Editing a minibinder against a bacterial NlpC/P60 domain

A surface built mostly from loops and rich in arginine, asparagine and serine poses an awkward chemical problem. Its polar groups are already well served by water, so a binder must compensate for the hydrogen bonds it displaces while finding the few nonpolar patches on offer. The target here, a bacterial NlpC/P60 domain-containing protein, presented such a site. Every structure and outcome below was computed, and none was measured.

Target sequence: MSKVKLDGYLNKHISEICGVGYNKNSDNHCAHFVSHVLGLNFGYTCGMMVHSSQSAGSIRVQEIFPKCKQVGSWDTLNDSLECGLVFITRASNVNIQDKTMLNVPRKHVGIFYGKDIKKVWHYSNSRNRVVSQSIEEFSYHYRAPDNALFWGSFPEGIRL

Starting binder sequence: DELDFIDRFHDFEQFFEYLRRRGRIRSRSDLEAVARELARRYLSSPEDREEAREEAERFRRRYL

Folding the sequences together gives this model.
Amino acid sequence: MSKVKLDGYLNKHISEICGVGYNKNSDNHCAHFVSHVLGLNFGYTCGMMVHSSQSAGSIRVQEIFPKCKQVGSWDTLNDSLECGLVFITRASNVNIQDKTMLNVPRKHVGIFYGKDIKKVWHYSNSRNRVVSQSIEEFSYHYRAPDNALFWGSFPEGIRL
Amino acid sequence: DELDFIDRFHDFEQFFEYLRRRGRIRSRSDLEAVARELARRYLSSPEDREEAREEAERFRRRYL
């Protein structure tokens, strides 16, 4: 069951999830967590950061976003999509039509799940562990007023 | 190229500090050169440019 799998990650440090040793608290692990949960290895990976040939996970938010089958602003989320990716960044960083996201700081990604009320499982870099939050709580991840939420359906062949 | 890895960091200030520790930023002139290159490569929006400018100014004041 997808929620049971996601809850199994709660409170884990990235070192309990990543087997190749890319686990310093000073690094951004939001995409890193998502990629290990979903088996994503697009673009630059945690293995490349530590010069390992082992199977590894994608670590760049802007490299995951284009690989989603569909993307959109959060307010366009279809009620039938109960599980997927949620992103927060400045709206100006995102081009939905091109499925692109700029290579800039202050981008975050999590996995949302829920039929009527959705929650987000994501790696909190400030707490150095996996947490879950309501969509509303997640929407405050960055304080700038032009931040926005975006959804993405899982890439081809990927399921939770 | 170290500038390509800007997304590894939580914000622009953390990235500038990383570059300072590596000797890439030793002066206001170095910081301005890095900021100009970032804007050329990655910062297409006024909001991102303003954020980068604010964080660069905070970095300059803290580390001179």

In the starting model, the first helix of the 64-residue binder lay against the target's Arg60, Asn103 and Pro105, while acidic side chains on its fourth helix faced the target's Arg90 and Arg106. Each trial edited the incumbent, meaning the best design so far, and was compared with it.

Trial 1 changed glutamate 47 to leucine and was disfavored by the calculation. On the binder's fourth helix, Glu47 had rested against the target's Arg90, close to the like charge of target Asp146. Leucine removed that possible repulsion, yet the variant could not be placed reliably on the target. A polar, acidic side chain may suit the neighborhood of the arginine better.

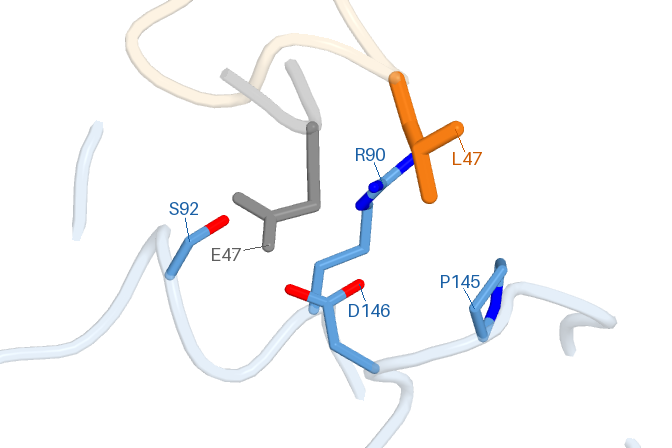
Glutamate 47 to leucine, with the old side chain in gray, the new one in orange, and target residues including Arg90 and Asp146 in blue. Here and below, any dashes link polar atoms that lie close in one sampled model; some don't hold up in repeat predictions, and the text doesn't count them.

Trial 2 combined aspartate 7 to methionine with serine 45 to phenylalanine, and the predicted effect was negative. The binder's first-helix Asp7 had formed a salt bridge with target Arg60 and a hydrogen bond with target Gln62, while its loop residue Ser45 had hydrogen-bonded to target Ser92. Neither nonpolar replacement offers that chemistry. No dependable binding arrangement emerged, and the paired edits could not be judged separately.

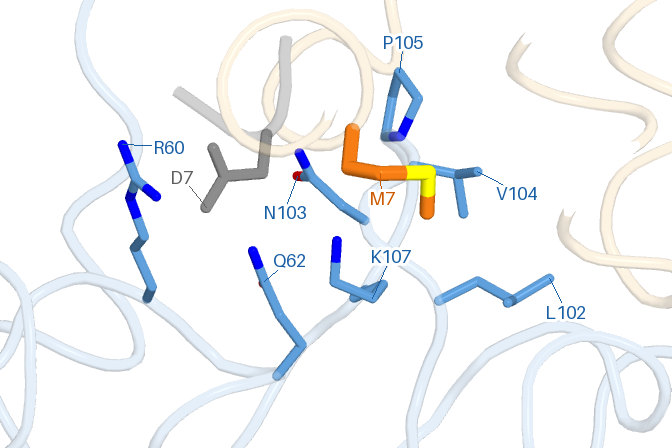
Aspartate 7 to methionine, overlaid on the earlier pose near target Arg60, Gln62 and Asn103.

In trial 3, phenylalanine 9 to leucine and aspartate 48 to histidine were together predicted to be deleterious. The binder's loop residue Phe9 had only grazed target Pro105, whereas its fourth-helix Asp48 had made a salt bridge with target Arg90. Histidine is bulkier and lacks the negative charge, but the variant's placement was uncertain and either edit could have been responsible.

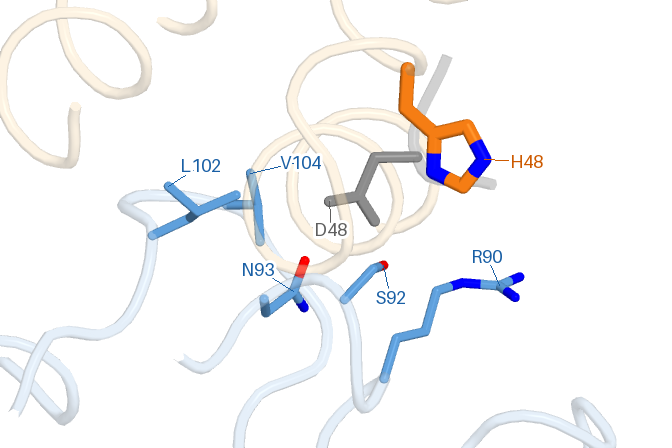
Aspartate 48 to histidine, overlaid on the earlier pose near target Arg90, Asn93 and Val104.

Trial 4 changed aspartate 7 to leucine, and computed binding went down. Leucine branches at the same point as aspartate but cannot pair with the target's Arg60 or hydrogen-bond to its Gln62. The calculation found no convincing complex, suggesting that a similar shape was no substitute for the carboxylate.

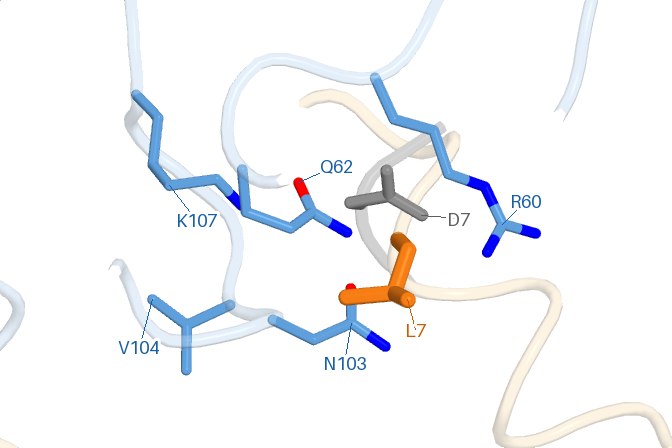
Aspartate 7 to leucine, overlaid on the earlier pose beside target Arg60 and Gln62.

Serine 45 to glycine, in trial 5, was disfavored by the calculation. The edit deleted the side chain of the binder residue that had hydrogen-bonded to target Ser92, and the binding geometry became uncertain. Losing that bond may have mattered, as may the extra flexibility glycine brings to a loop.

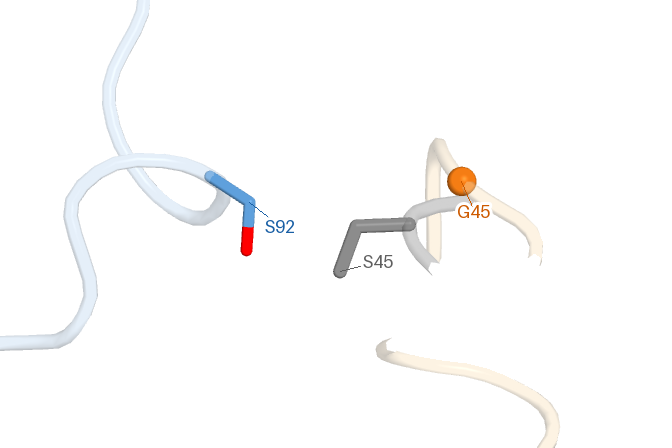
Serine 45 to glycine, beside target Ser92.

Trial 6 changed arginine 8 to tryptophan, with a negative predicted effect. From the binder's first helix, Arg8 had formed a salt bridge with the target's Asp27, leaned on its Met49 and shared a backbone hydrogen bond with its Asn28. The variant had no trustworthy pose, perhaps because a broad, rigid ring fitted poorly where a flexible chain had been.

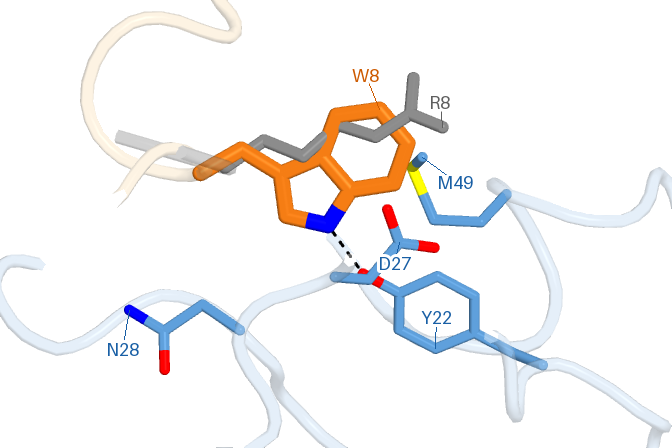
Arginine 8 to tryptophan, among target Tyr22, Asp27, Asn28 and Met49.

Trial 7 changed arginine 8 to glutamine and was predicted to be roughly neutral. In place of the arginine's contacts, Gln8 hydrogen-bonded to target Tyr22 and the backbone of target Ile59, against which it also packed. Binder Leu43 gained contact with target Val104, while binder His10 stopped packing against target Asn28 and binder Gln14 lost its bond to target Ser26. A flexible polar residue could apparently compensate for the salt bridge, but the starting design remained the incumbent.

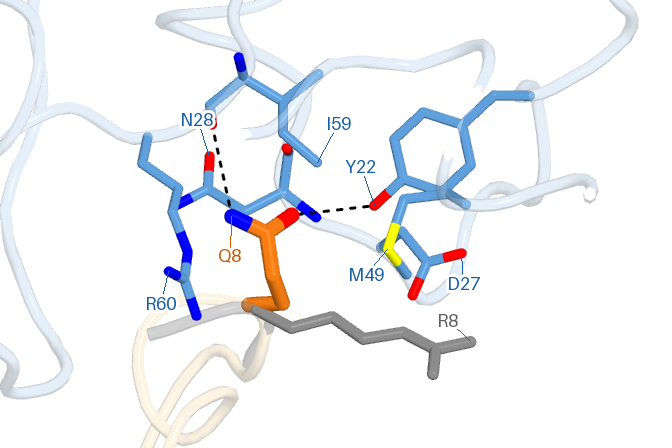
Arginine 8 to glutamine, near target Tyr22, Asp27 and Ile59.

With tyrosine 42 to glutamine in trial 8's companion position on the third helix still unedited, trial 8 made two other edits, aspartate 7 to arginine and glutamate 55 to aspartate, and computed binding fell. The edit at position 7 put a positive charge where the binder had paired with target Arg60. The one at position 55 shortened a fourth-helix side chain that had formed a salt bridge with target Arg106. Repulsion and lost reach are both plausible, but no reliable structure distinguished them.

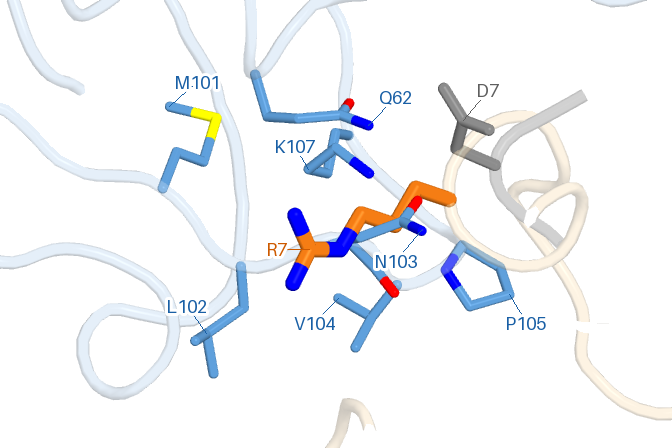
Aspartate 7 to arginine, overlaid on the earlier pose near target Gln62, Asn103 and Lys107.

Trial 9 changed tyrosine 42 to glutamine and was predicted to be deleterious. Tyr42, on the binder's third helix, had lain against target Asn103, and without it the binder's position was poorly defined. An aromatic ring probably offered a broader packing surface than glutamine could.

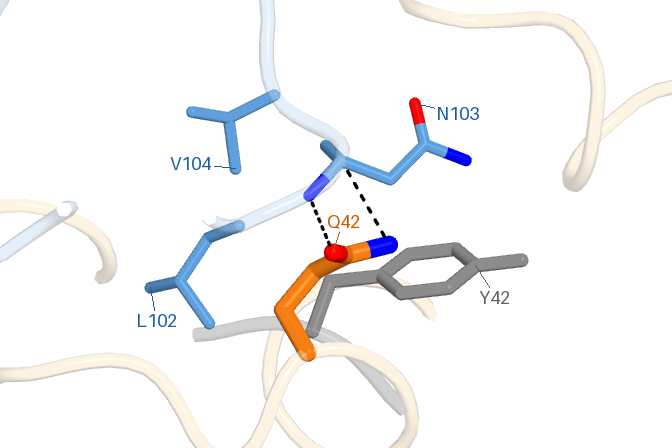
Tyrosine 42 to glutamine, beside target Leu102, Asn103 and Val104.

Trial 10, isoleucine 6 to glutamine, had a negative predicted effect. The binder's first-helix Ile6 had nestled against the target's Asn103 and Pro105, and the variant gave no credible complex. A proline ring offers an amide no hydrogen-bonding partner, so this spot likely prefers a hydrocarbon.

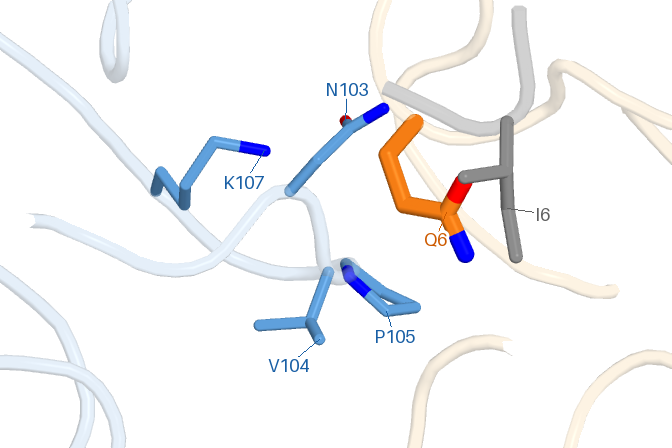
Isoleucine 6 to glutamine, near target Asn103 and Pro105.

Trial 11 paired isoleucine 6 to phenylalanine with glutamine 14 to glutamate, and the calculation disfavored the pair. Phenylalanine may have crowded the target's Asn103 and Pro105. On the binder's second helix, Gln14 had hydrogen-bonded to the backbone of target Ser26, and glutamate lacks its donor group. With the pose unresolved, neither explanation could be singled out.

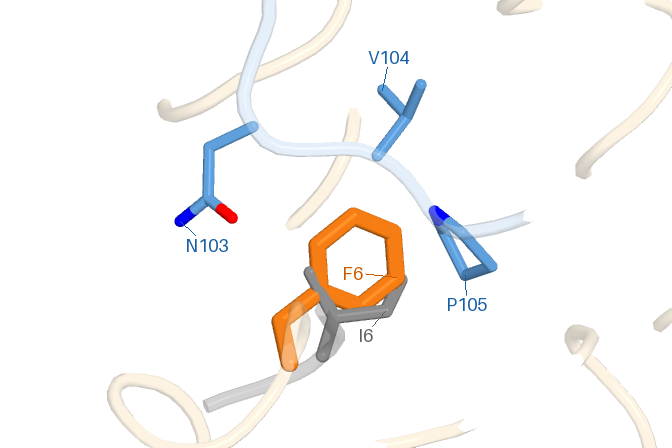
Isoleucine 6 to phenylalanine, beside target Asn103, Val104 and Pro105.

Trial 12 changed aspartate 11 to threonine, and the modelled interface improved. In the loop after the binder's first helix, Thr11 still lay against target Arg106 but gave up the aspartate's salt bridge. The bond from binder Gln14 to target Ser26 also disappeared. These contacts do not explain the gain, although threonine generally costs less to remove from water than a carboxylate. The Thr11 design became the incumbent.

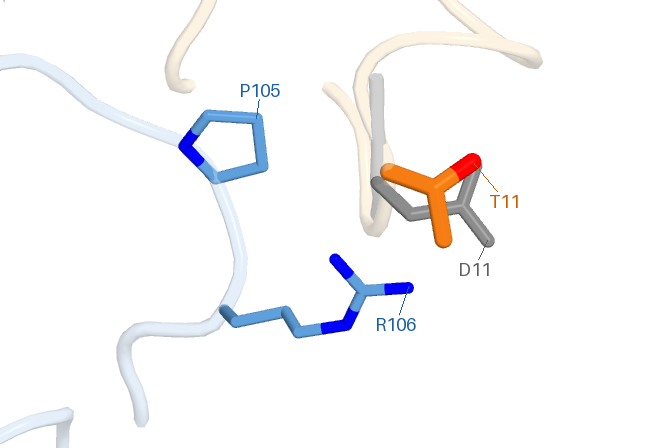
Aspartate 11 to threonine, beside target Pro105 and Arg106.

In trial 13, aspartate 7 to alanine sent computed binding sharply down. A methyl group could reproduce neither the salt bridge to target Arg60 nor the hydrogen bond to target Gln62, and the binder found no well-defined position. Because alanine is too small to crowd the site, the result pointed to the loss of the aspartate's own interactions.

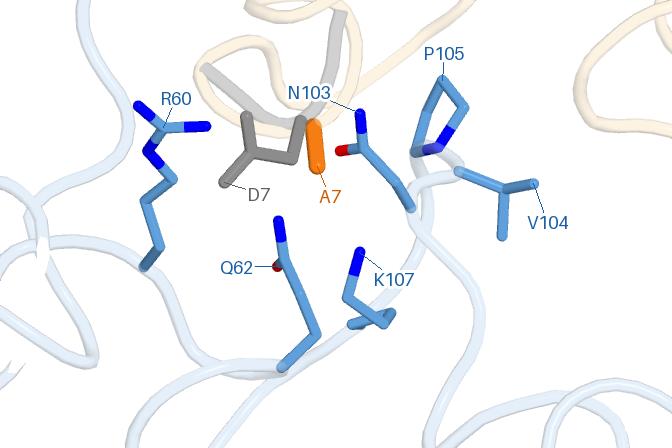
Aspartate 7 to alanine, near target Arg60, Gln62 and Asn103.

Trial 14 changed isoleucine 6 to valine and was strongly favored by the calculation. Val6 touched the same target residues, Asn103 and Pro105. Elsewhere, binder Asp7 ceased packing against target Arg60, and binder Arg58 came near the like charge of target Arg106. None of this accounts for so large a gain, though a smaller branched hydrocarbon may have let the helix sit more comfortably. Val6 joined Thr11 in the incumbent.

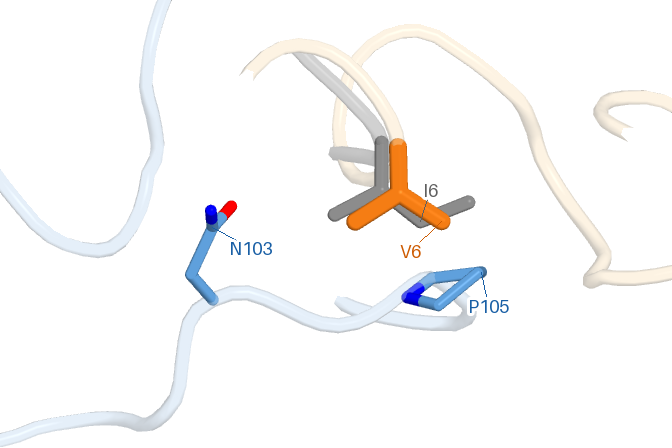
Isoleucine 6 to valine, against target Asn103 and Pro105.

Trial 15 combined aspartate 48 to asparagine with arginine 58 to alanine, and the predicted effect was positive. On the binder's fourth helix, Asn48 traded the salt bridge with target Arg90 for a hydrogen bond to target Asn93, while staying against target Val104. Ala58 made no lasting contact but removed a positive charge near target Arg106, and binder Glu47 gained a hydrogen bond to target Ser92. Either new bonding or reduced repulsion could have helped, and both edits were carried forward.

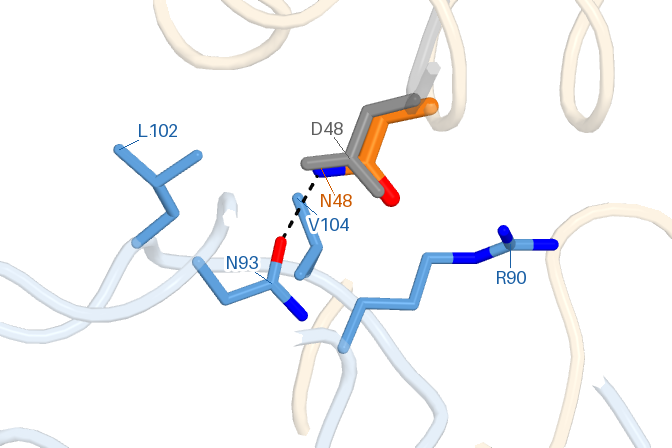
Aspartate 48 to asparagine, among target Arg90, Asn93, Leu102 and Val104.

Trial 16 changed aspartate 7 to threonine, and the modelled interface deteriorated. Thr7 hydrogen-bonded to the target's Asn103 and touched its Val104, leaving its Arg60 and Gln62 behind. Binder Phe5, His10 and Phe12 also lost contacts with target Arg60, Asn25 and Val104, respectively. Polarity without charge seemed insufficient here, and the incumbent kept Asp7.

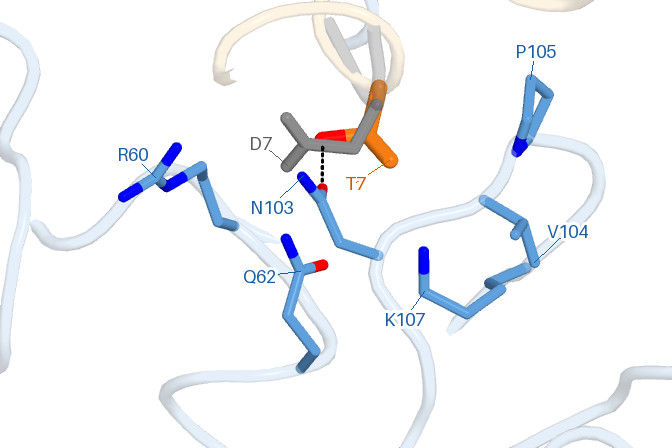
Aspartate 7 to threonine, near target Arg60, Gln62, Asn103 and Val104.

Glutamate 47 to arginine, in trial 17, was predicted to be deleterious. Arg47 formed a salt bridge with the target's Asp146 but brought positive charge beside its Arg90. The hydrogen bond to target Ser92 passed from binder position 47 to Ser45, and binder His10 lost its bond to the backbone of target Asn25. Taken with the leucine result, this suggested that complementing Arg90 mattered more than accommodating Asp146.

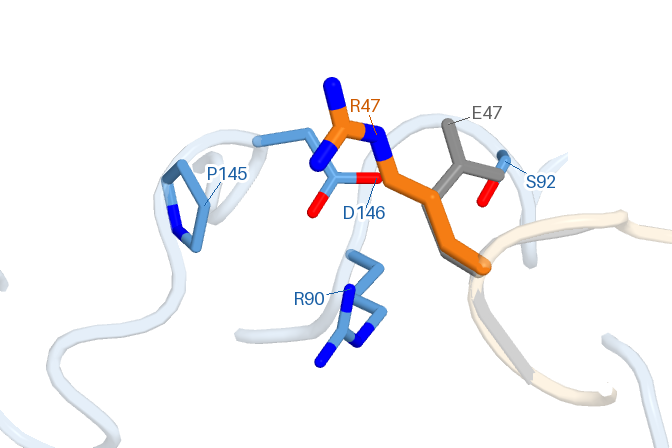
Glutamate 47 to arginine, among target Arg90, Ser92, Pro145 and Asp146.

The best design overall came from trial 15 and carried isoleucine 6 to valine, aspartate 11 to threonine, aspartate 48 to asparagine and arginine 58 to alanine. The calculation favored it far above the start and modelled its interface with confidence.

Final binder sequence: DELDFVDRFHTFEQFFEYLRRRGRIRSRSDLEAVARELARRYLSSPENREEAREEAEAFRRRYL

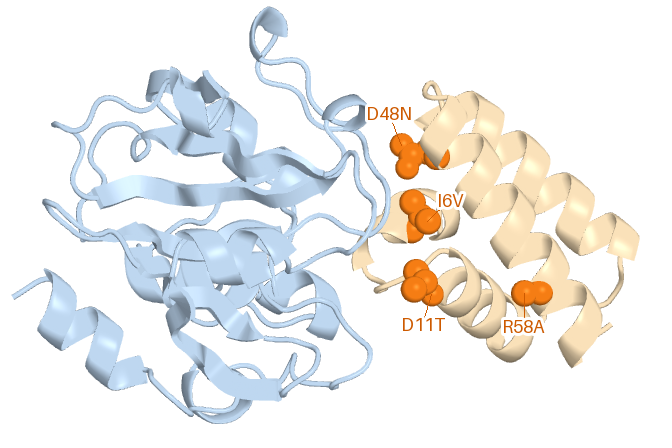
The final complex, with the target in pale blue, the binder in pale orange and the side chains that differ from the start as orange spheres.

For this target, the predictions favored a binder anchored by its first helix. Position 7 called for aspartate facing the target's Arg60 and Gln62, since every variant replacing it fared worse. Position 6 did best with a compact hydrophobic valine against the target's Asn103 and Pro105, and position 8 accepted arginine or glutamine. Tyrosine was preferred to glutamine at binder position 42, and serine to glycine at 45.

Around the target's Arg90 and Arg106, the predictions favored selective use of negative charge. The best binder kept Glu47, Glu51 and Glu55 but carried neutral polar residues at 11 and 48, the latter tested only alongside alanine at 58. The choices to avoid were a polar amide at 6, tryptophan at 8, leucine or arginine at 47 and, more tentatively, a large ring at 6 or positive charge beside the target's Arg106.